Biochemist: How does a nanobody grip a patch of greasy side chains while also satisfying the polar backbone beside them? That is the problem at this site on the UPF0102 protein DFP79_2737 from Marinomonas.

The target sequence, possibly one domain of the protein, is MLKLLSSFKEKKHSNKRIKSGDQAEHFAAVFLERSGLRVIGRNFHSRYGEIDIICMEGDVVVFVEVKFRKNHSRGKAIESITPSKLNKILLTAQFWIKKHKHEHSPIRFDAVTFDQTIDENSLNWFKAII

The starting nanobody is QVQLVESGGSLVQPGGSLRLSCAASGRTSSIAVMGWFRQAPGKEREFVAAILFIINRANYADSAKGRFTLSRDNTKNTVYLQMNSLKPDDTAVYYCAAAENPLGAYLPEGYDYWGQGTQVTVSS

The predicted pose of the binder on its target:
Amino acid sequence: MLKLLSSFKEKKHSNKRIKSGDQAEHFAAVFLERSGLRVIGRNFHSRYGEIDIICMEGDVVVFVEVKFRKNHSRGKAIESITPSKLNKILLTAQFWIKKHKHEHSPIRFDAVTFDQTIDENSLNWFKAII
Amino acid sequence: QVQLVESGGSLVQPGGSLRLSCAASGRTSSIAVMGWFRQAPGKEREFVAAILFIINRANYADSAKGRFTLSRDNTKNTVYLQMNSLKPDDTAVYYCAAAENPLGAYLPEGYDYWGQGTQVTVSS
Repeated sequence: MLKLLSSFKEKKHSNKRIKSGDQAEHFAAVFLERSGLRVIGRNFHSRYGEIDIICMEGDVVVFVEVKFRKNHSRGKAIESITPSKLNKILLTAQFWIKKHKHEHSPIRFDAVTFDQTIDENSLNWFKAII
Repeated sequence: QVQLVESGGSLVQPGGSLRLSCAASGRTSSIAVMGWFRQAPGKEREFVAAILFIINRANYADSAKGRFTLSRDNTKNTVYLQMNSLKPDDTAVYYCAAAENPLGAYLPEGYDYWGQGTQVTVSS
């Protein structure tokens, strides 16, 4: 019992201290699946950048950027997605599309943001940001 | 900075076709997206289509899908909107727009530069 509680405590501490972005991404993935999307990929990397979550909504391939902004934000999390970041997302998505033979599929780019806390009340889902 | 000039707006019968052009001039090297919006009298300006330059891919409003095609002339800073199967509901002033940041390309607020518009009238 004591060893199990200690293990749970260390996991929870590690996740909170180091992995706020991982917690936000996980929460977003669960939320998107509850909303009817099918998560088909996570953390896809290219030499240009990365895509946090990749989903299907029907025939539409949805590329999702997840942002968490804690108490030091001067603005909303959506405003921290820069033009440079968007270009990296676009190039990485194009690579994914070619690799997975989705050149003819409709695509969409969404953002899921969390302002201050990682919970459903702080979650904003921005569809078609590009 | 950047100037946008639309052309091709006309009066056409229902079921007809039109091709709109938008030529960009000036400091065009930083443009990441060009698109078309339309505004009917008494209504807000609404998204029609946009093309993302870096991946050369067009997105369409639901009302345009299957009828309109947005393309880009790679040798010129010009985009074209081919409009087929036109309906009276397509009657509007069509505006070309361009932005350096592709964020919010679905919304008028996402665009930095606007043309003066070209009138499209679809009437029986």

Structural biologist: None of these binders has been made or assayed; structures and outcomes alike are predictions. Residues are numbered sequentially along each chain, with no antibody scheme.

Biochemist: Round one changes the nanobody's CDR3 with P102S/L103F. What happens?

Structural biologist: It scores about level with the start, which remains the baseline, our best design so far. Binder Pro102 rests on target Leu86, whereas serine only grazes that area. Binder Leu103 contacts target Leu86 and Ile129, and phenylalanine keeps both and adds Ile78. A gain may be offsetting a loss, but the pair cannot establish that.

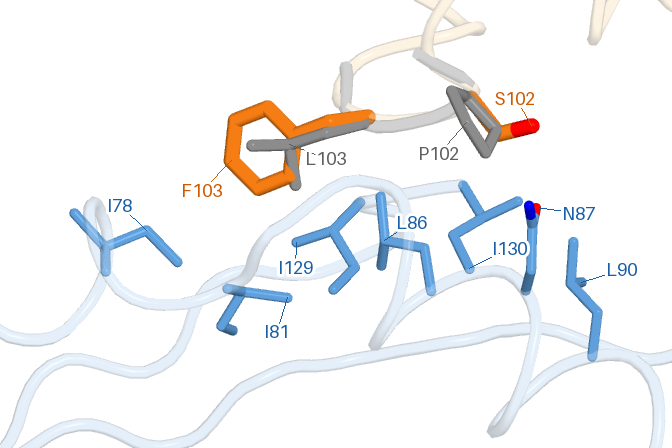
P102S/L103F, with old side chains gray, new ones orange, and target residues including Ile78, Leu86 and Ile129 blue. Each close-up shows one of several predicted models, with close polar atoms joined by dashes; the text goes by what most predictions agree on, which may be fewer bonds.

Biochemist: What about L103I alone?

Structural biologist: That scores below the baseline. Isoleucine keeps target Leu86 but trades Ile129 for Ile81, and binder Ile55 loses its backbone hydrogen bond to target Gln94. Since leucine and isoleucine are similarly greasy, shape probably matters here.

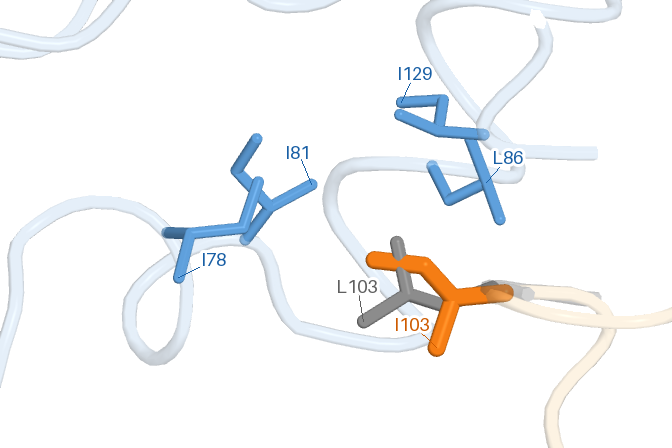
L103I beside target Ile78, Ile81, Leu86 and Ile129.

Biochemist: And L103K/Y106G, both in CDR3?

Structural biologist: It scores far below the baseline, with no reliable placement on the target. Binder Tyr106 only brushes target Ala128 beforehand, while lysine brings a charge to the position facing target Leu86 and Ile129. I suspect the charge, though this round does not separate the changes.

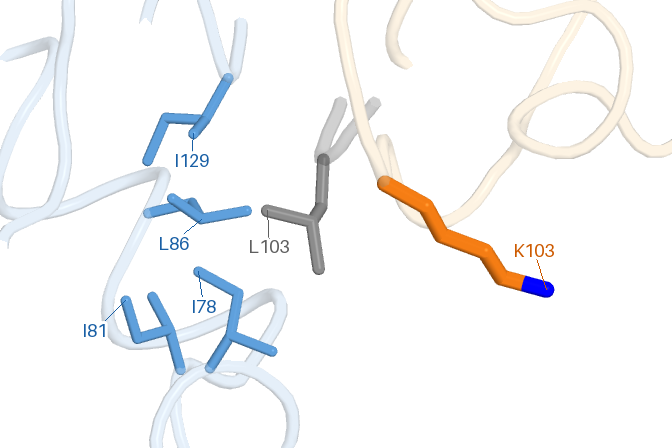
L103K laid onto the earlier pose, near target Leu86 and Ile129.

Biochemist: Moving to CDR2, how does I54F/R57S fare?

Structural biologist: The pair scores far below the baseline, and its binding mode is uncertain. Binder Ile54 normally lies against Asn87, Leu90 and Leu91 on a target helix. Binder Arg57 hydrogen-bonds to the backbone of target Glu103 and Ser105 and leans on Ile107. Phenylalanine might crowd the helix, and serine is probably too short for arginine's bonds.

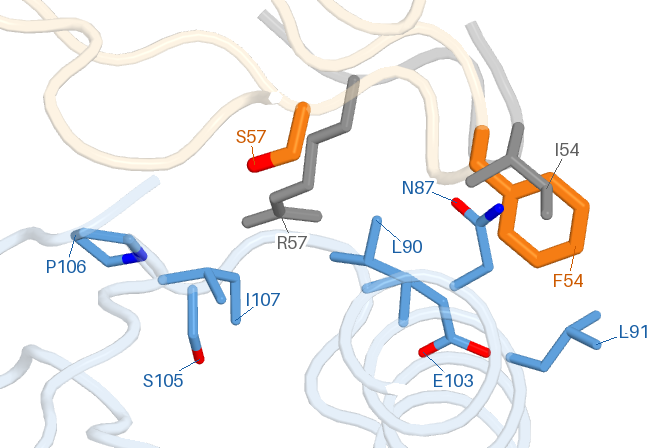
I54F/R57S with target Asn87, Leu90, Leu91, Glu103, Ser105 and Ile107.

Biochemist: What does P102V do in CDR3?

Structural biologist: It scores above the baseline and is carried forward. Where proline meets only target Leu86, valine reaches Leu86, Leu90 and Ile130. Binder Leu52 also picks up target Leu90. A compact, branched hydrocarbon seems to fill the space between the target's helix and its terminal loop.

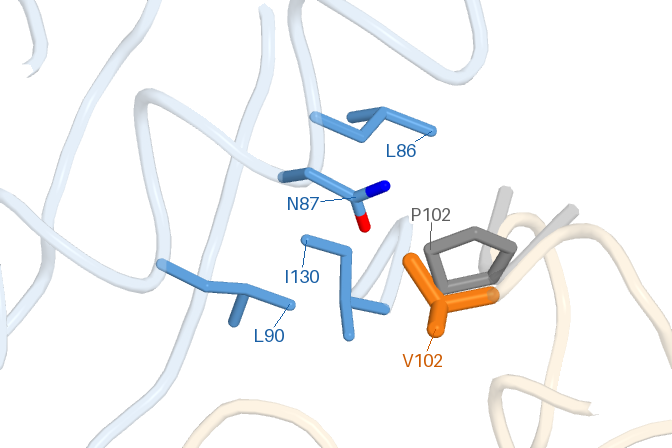
P102V among target Leu86, Asn87, Leu90 and Ile130.

Biochemist: Then R57G/Y106W, spanning CDR2 and CDR3?

Structural biologist: This one scores far below the new baseline, and no convincing complex emerges. Glycine removes the side chain that bonds to target Glu103 and Ser105, while tryptophan enlarges a ring that now rests on target Ala128. Either could be responsible.

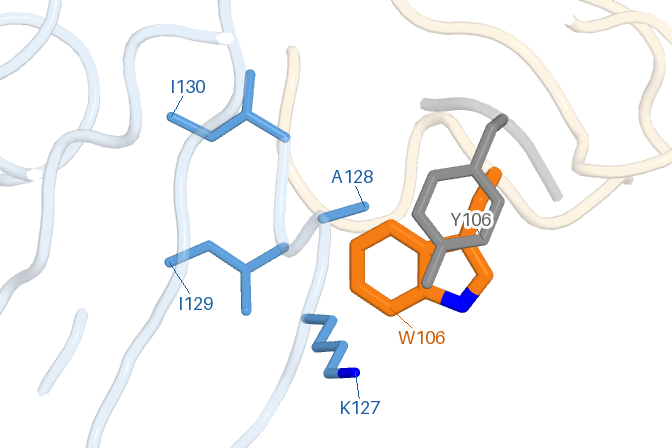
Y106W beside target Lys127, Ala128, Ile129 and Ile130.

Biochemist: How about R57Y by itself?

Structural biologist: Tyrosine scores below arginine. It still lies against target Ile107 and hydrogen-bonds to that residue's backbone, but the bonds to target Glu103 and Ser105 disappear. Binder Val102 also loses target Leu90. Arginine's flexible arm and multiple donors probably serve that target loop better than one hydroxyl on a rigid ring.

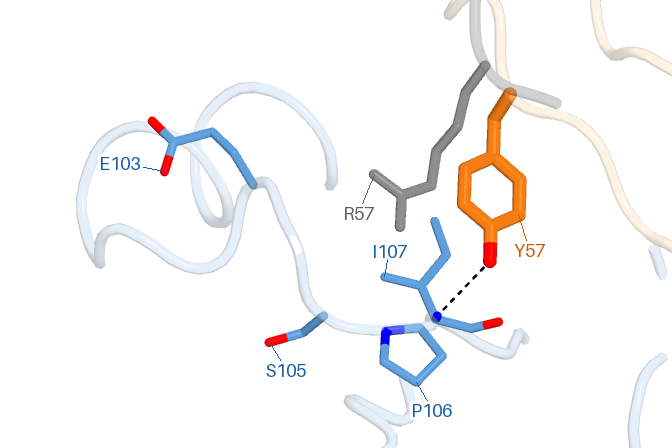
R57Y with target Glu103, Ser105, Pro106 and Ile107.

Biochemist: What comes of I54P/L103R?

Structural biologist: It scores far below the baseline and cannot be placed with confidence. Proline could distort CDR2 where isoleucine covers target Asn87, Leu90 and Leu91. Arginine, like the earlier lysine, offers a charge to the hydrocarbon of target Leu86 and Ile129. Their separate costs are unknown.

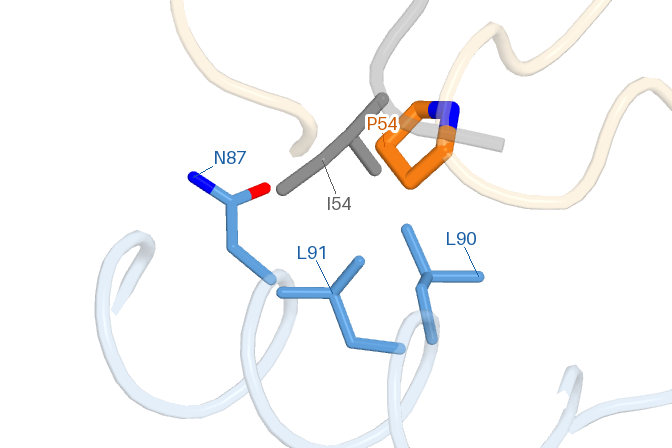
I54P beside target Asn87, Leu90 and Leu91.

Biochemist: A32N/I54L brings in CDR1. Where does that land?

Structural biologist: It scores above the baseline, so both changes join P102V. Binder Ala32 has no persistent target contact, and asparagine just skims target Asn87. Binder Leu54 retains target Asn87 and Leu91 but gives up Leu90, as does binder Leu52. These contacts do not explain the gain, and neither change can take the credit alone.

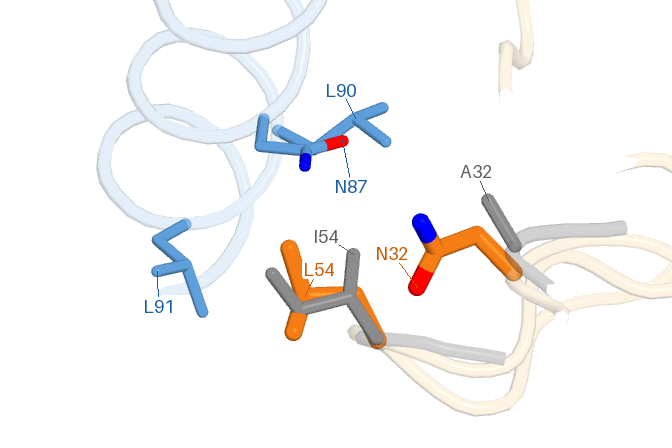
A32N/I54L with target Asn87, Leu90 and Leu91.

Biochemist: And R57Y on this background?

Structural biologist: Again it scores below the baseline. Tyrosine exchanges the backbone bonds to target Glu103 and Ser105 for a bond to Ile107, and a new contact between binder Tyr106 and target Ile129 apparently fails to compensate. The preference for arginine holds in both backgrounds.

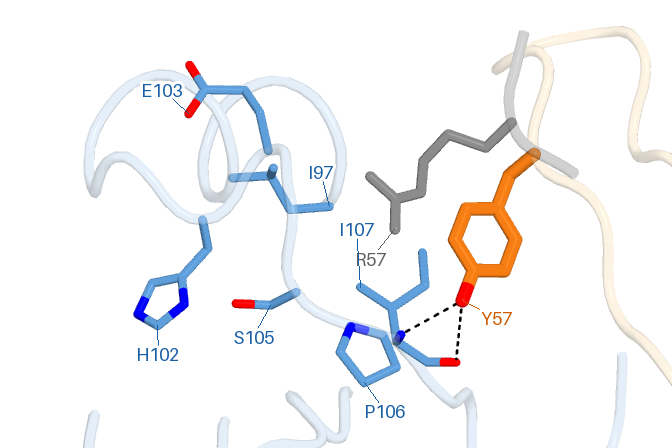
R57Y near target Ile97, His102, Glu103, Ser105 and Ile107.

Biochemist: What about L52Q/N101T, in CDR2 and CDR3?

Structural biologist: Together they score far below the baseline, leaving the docking unresolved. Binder Leu52 ordinarily sits against target Ile130, and binder Asn101 against target Pro83. Glutamine may put an unsatisfied amide on a greasy surface, or threonine's branch may fit poorly beside the proline.

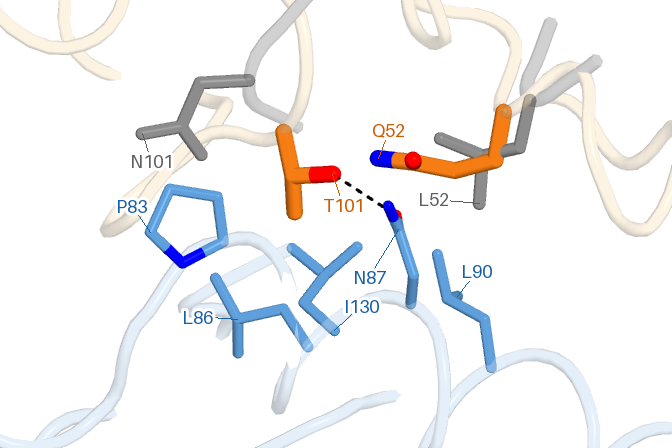
L52Q/N101T with target Pro83, Leu86, Leu90 and Ile130.

Biochemist: How does Y106G do on its own?

Structural biologist: Glycine scores above tyrosine and enters the baseline. By this stage binder Tyr106 both touches target Ala128 and hydrogen-bonds to its backbone, whereas glycine makes no lasting contact, so the contacts cannot account for the improvement. Perhaps CDR3 settles more easily without the ring. The result also points toward lysine as the trouble in L103K/Y106G, although the background differs.

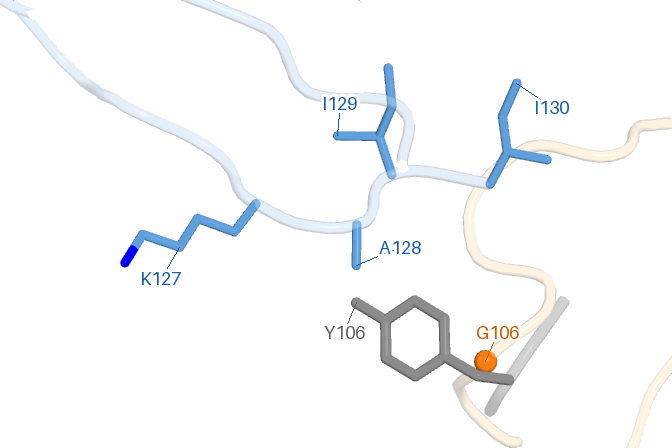
Y106G beside target Lys127, Ala128, Ile129 and Ile130.

Biochemist: Back in CDR2, what follows from I55S/R57G?

Structural biologist: That design scores far below the baseline, without a dependable bound structure. Binder Ile55 normally presses on target Leu90 and Gln94, with a backbone hydrogen bond to Gln94. Serine offers much less nonpolar surface, and glycine cannot replace arginine's side-chain bonds, so CDR2 plausibly loses its hold on both helix and loop.

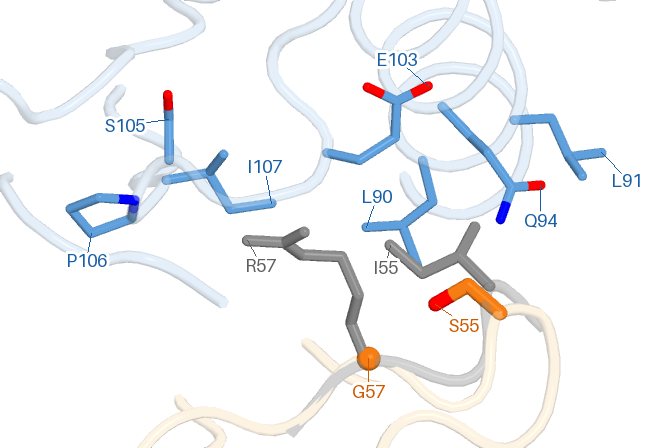
I55S/R57G laid onto the earlier pose, with target Leu90, Gln94, Glu103 and Ser105.

Biochemist: And I55Q/V102Y?

Structural biologist: It too scores far below the baseline, and its position on the target is unclear. Glutamine makes the partner of target Leu90 polar. Tyrosine may be too large for the space valine occupies among target Leu86, Leu90 and Ile130. This round isolates neither effect.

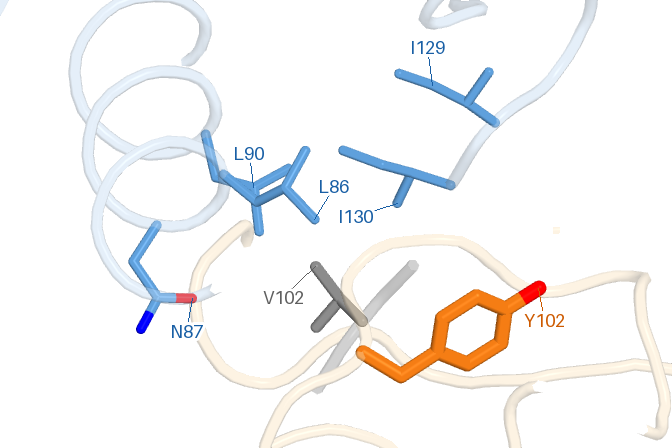
V102Y laid onto the earlier pose, among target Leu86, Leu90 and Ile130.

Biochemist: What does G104L do in CDR3?

Structural biologist: Leucine scores below glycine there. Both form a backbone-to-backbone hydrogen bond with target Ile129, so the contacts leave the drop unexplained. The added side chain gains no packing, and the loop may prefer a conformation that glycine adopts more easily.

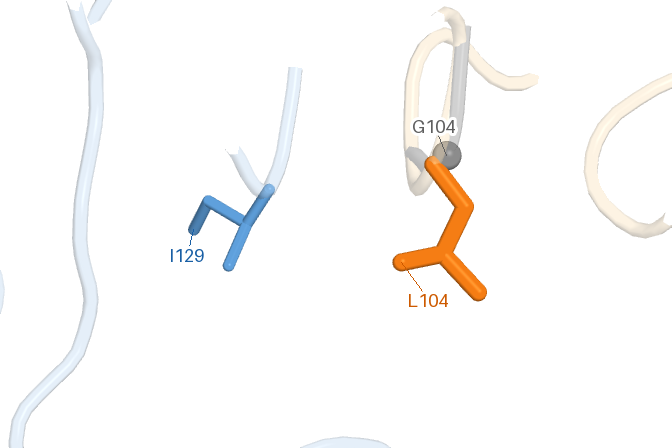
G104L next to target Ile129.

Biochemist: How about L103I/A105K, on either side of that position?

Structural biologist: The combination scores far below the baseline and yields no trustworthy arrangement. Binder Leu103 normally engages target Leu86 and Ile129, while binder Ala105 lightly brushes target Ile130. L103I alone already costs something on the starting design, and a long, charged lysine may add to the damage.

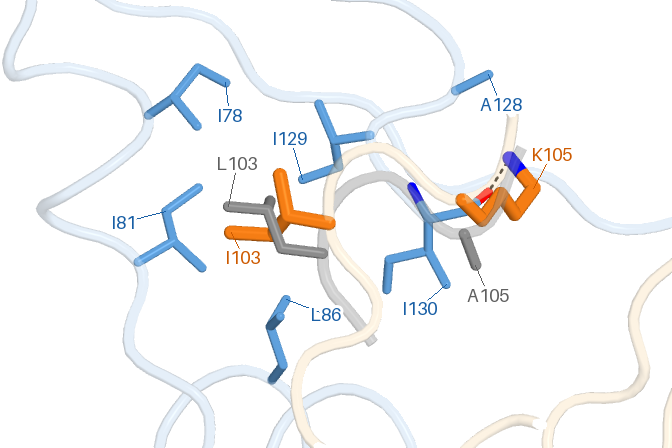
L103I/A105K with target Ile81, Leu86, Ile129 and Ile130.

Biochemist: And A105Y?

Structural biologist: That single change scores far below the baseline, with no credible pose to inspect. Although alanine scarcely meets target Ile130, its position evidently matters. My inference is that a large side chain has too little room there, which would also fit the lysine result.

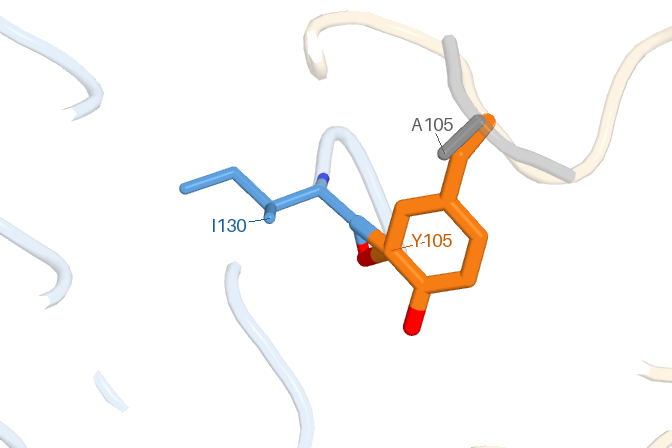
A105Y beside target Ile130.

Biochemist: Which design is best overall?

Structural biologist: The one carrying A32N/I54L/P102V/Y106G. It scores far above the start, and its interface is predicted with confidence.

Its sequence is QVQLVESGGSLVQPGGSLRLSCAASGRTSSINVMGWFRQAPGKEREFVAAILFLINRANYADSAKGRFTLSRDNTKNTVYLQMNSLKPDDTAVYYCAAAENVLGAGLPEGYDYWGQGTQVTVSS

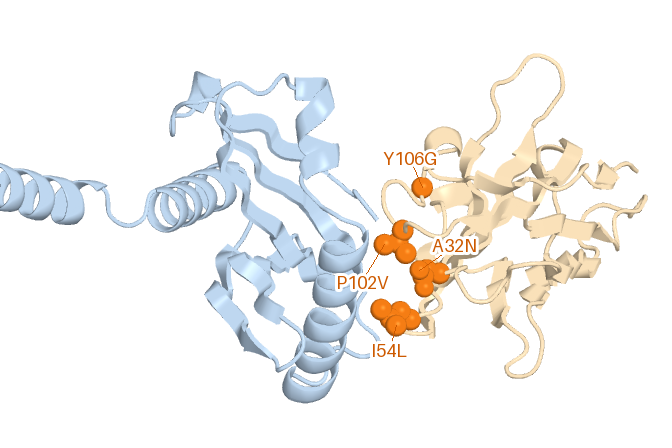
The whole final complex, with the target pale blue, the binder pale orange and side chains that differ from the start as orange spheres.

Biochemist: So what does this target want from a binder?

Structural biologist: The predictions favor moderately sized hydrophobic side chains, flanked by hydrogen bonds to the target backbone. In CDR3, that means binder Val102 against target Leu86, Leu90 and Ile130, and binder Leu103 against target Leu86 and Ile129, with phenylalanine tolerated there alongside P102S. Binder Asn101 rests on target Pro83, and binder Gly104 bonds to the backbone of target Ile129.

In CDR2, they favor binder Leu52 on target Ile130, binder Leu54 on target Asn87 and Leu91, and binder Ile55 on target Leu90 and Gln94. Binder Arg57 supplies the long reach and donors for the backbone of target Glu103 and Ser105. Support for the binder's Asn32, Leu52, Leu54, Ile55 and Asn101 is less direct, because those positions change only in pairs.

The predictions also favor keeping binder positions 104 to 106 small. They argue against isoleucine at 103 or tyrosine at 57 and, more tentatively, against charge at 103, a bulky ring at 102, short side chains at 57 and polar replacements at 52 or 55.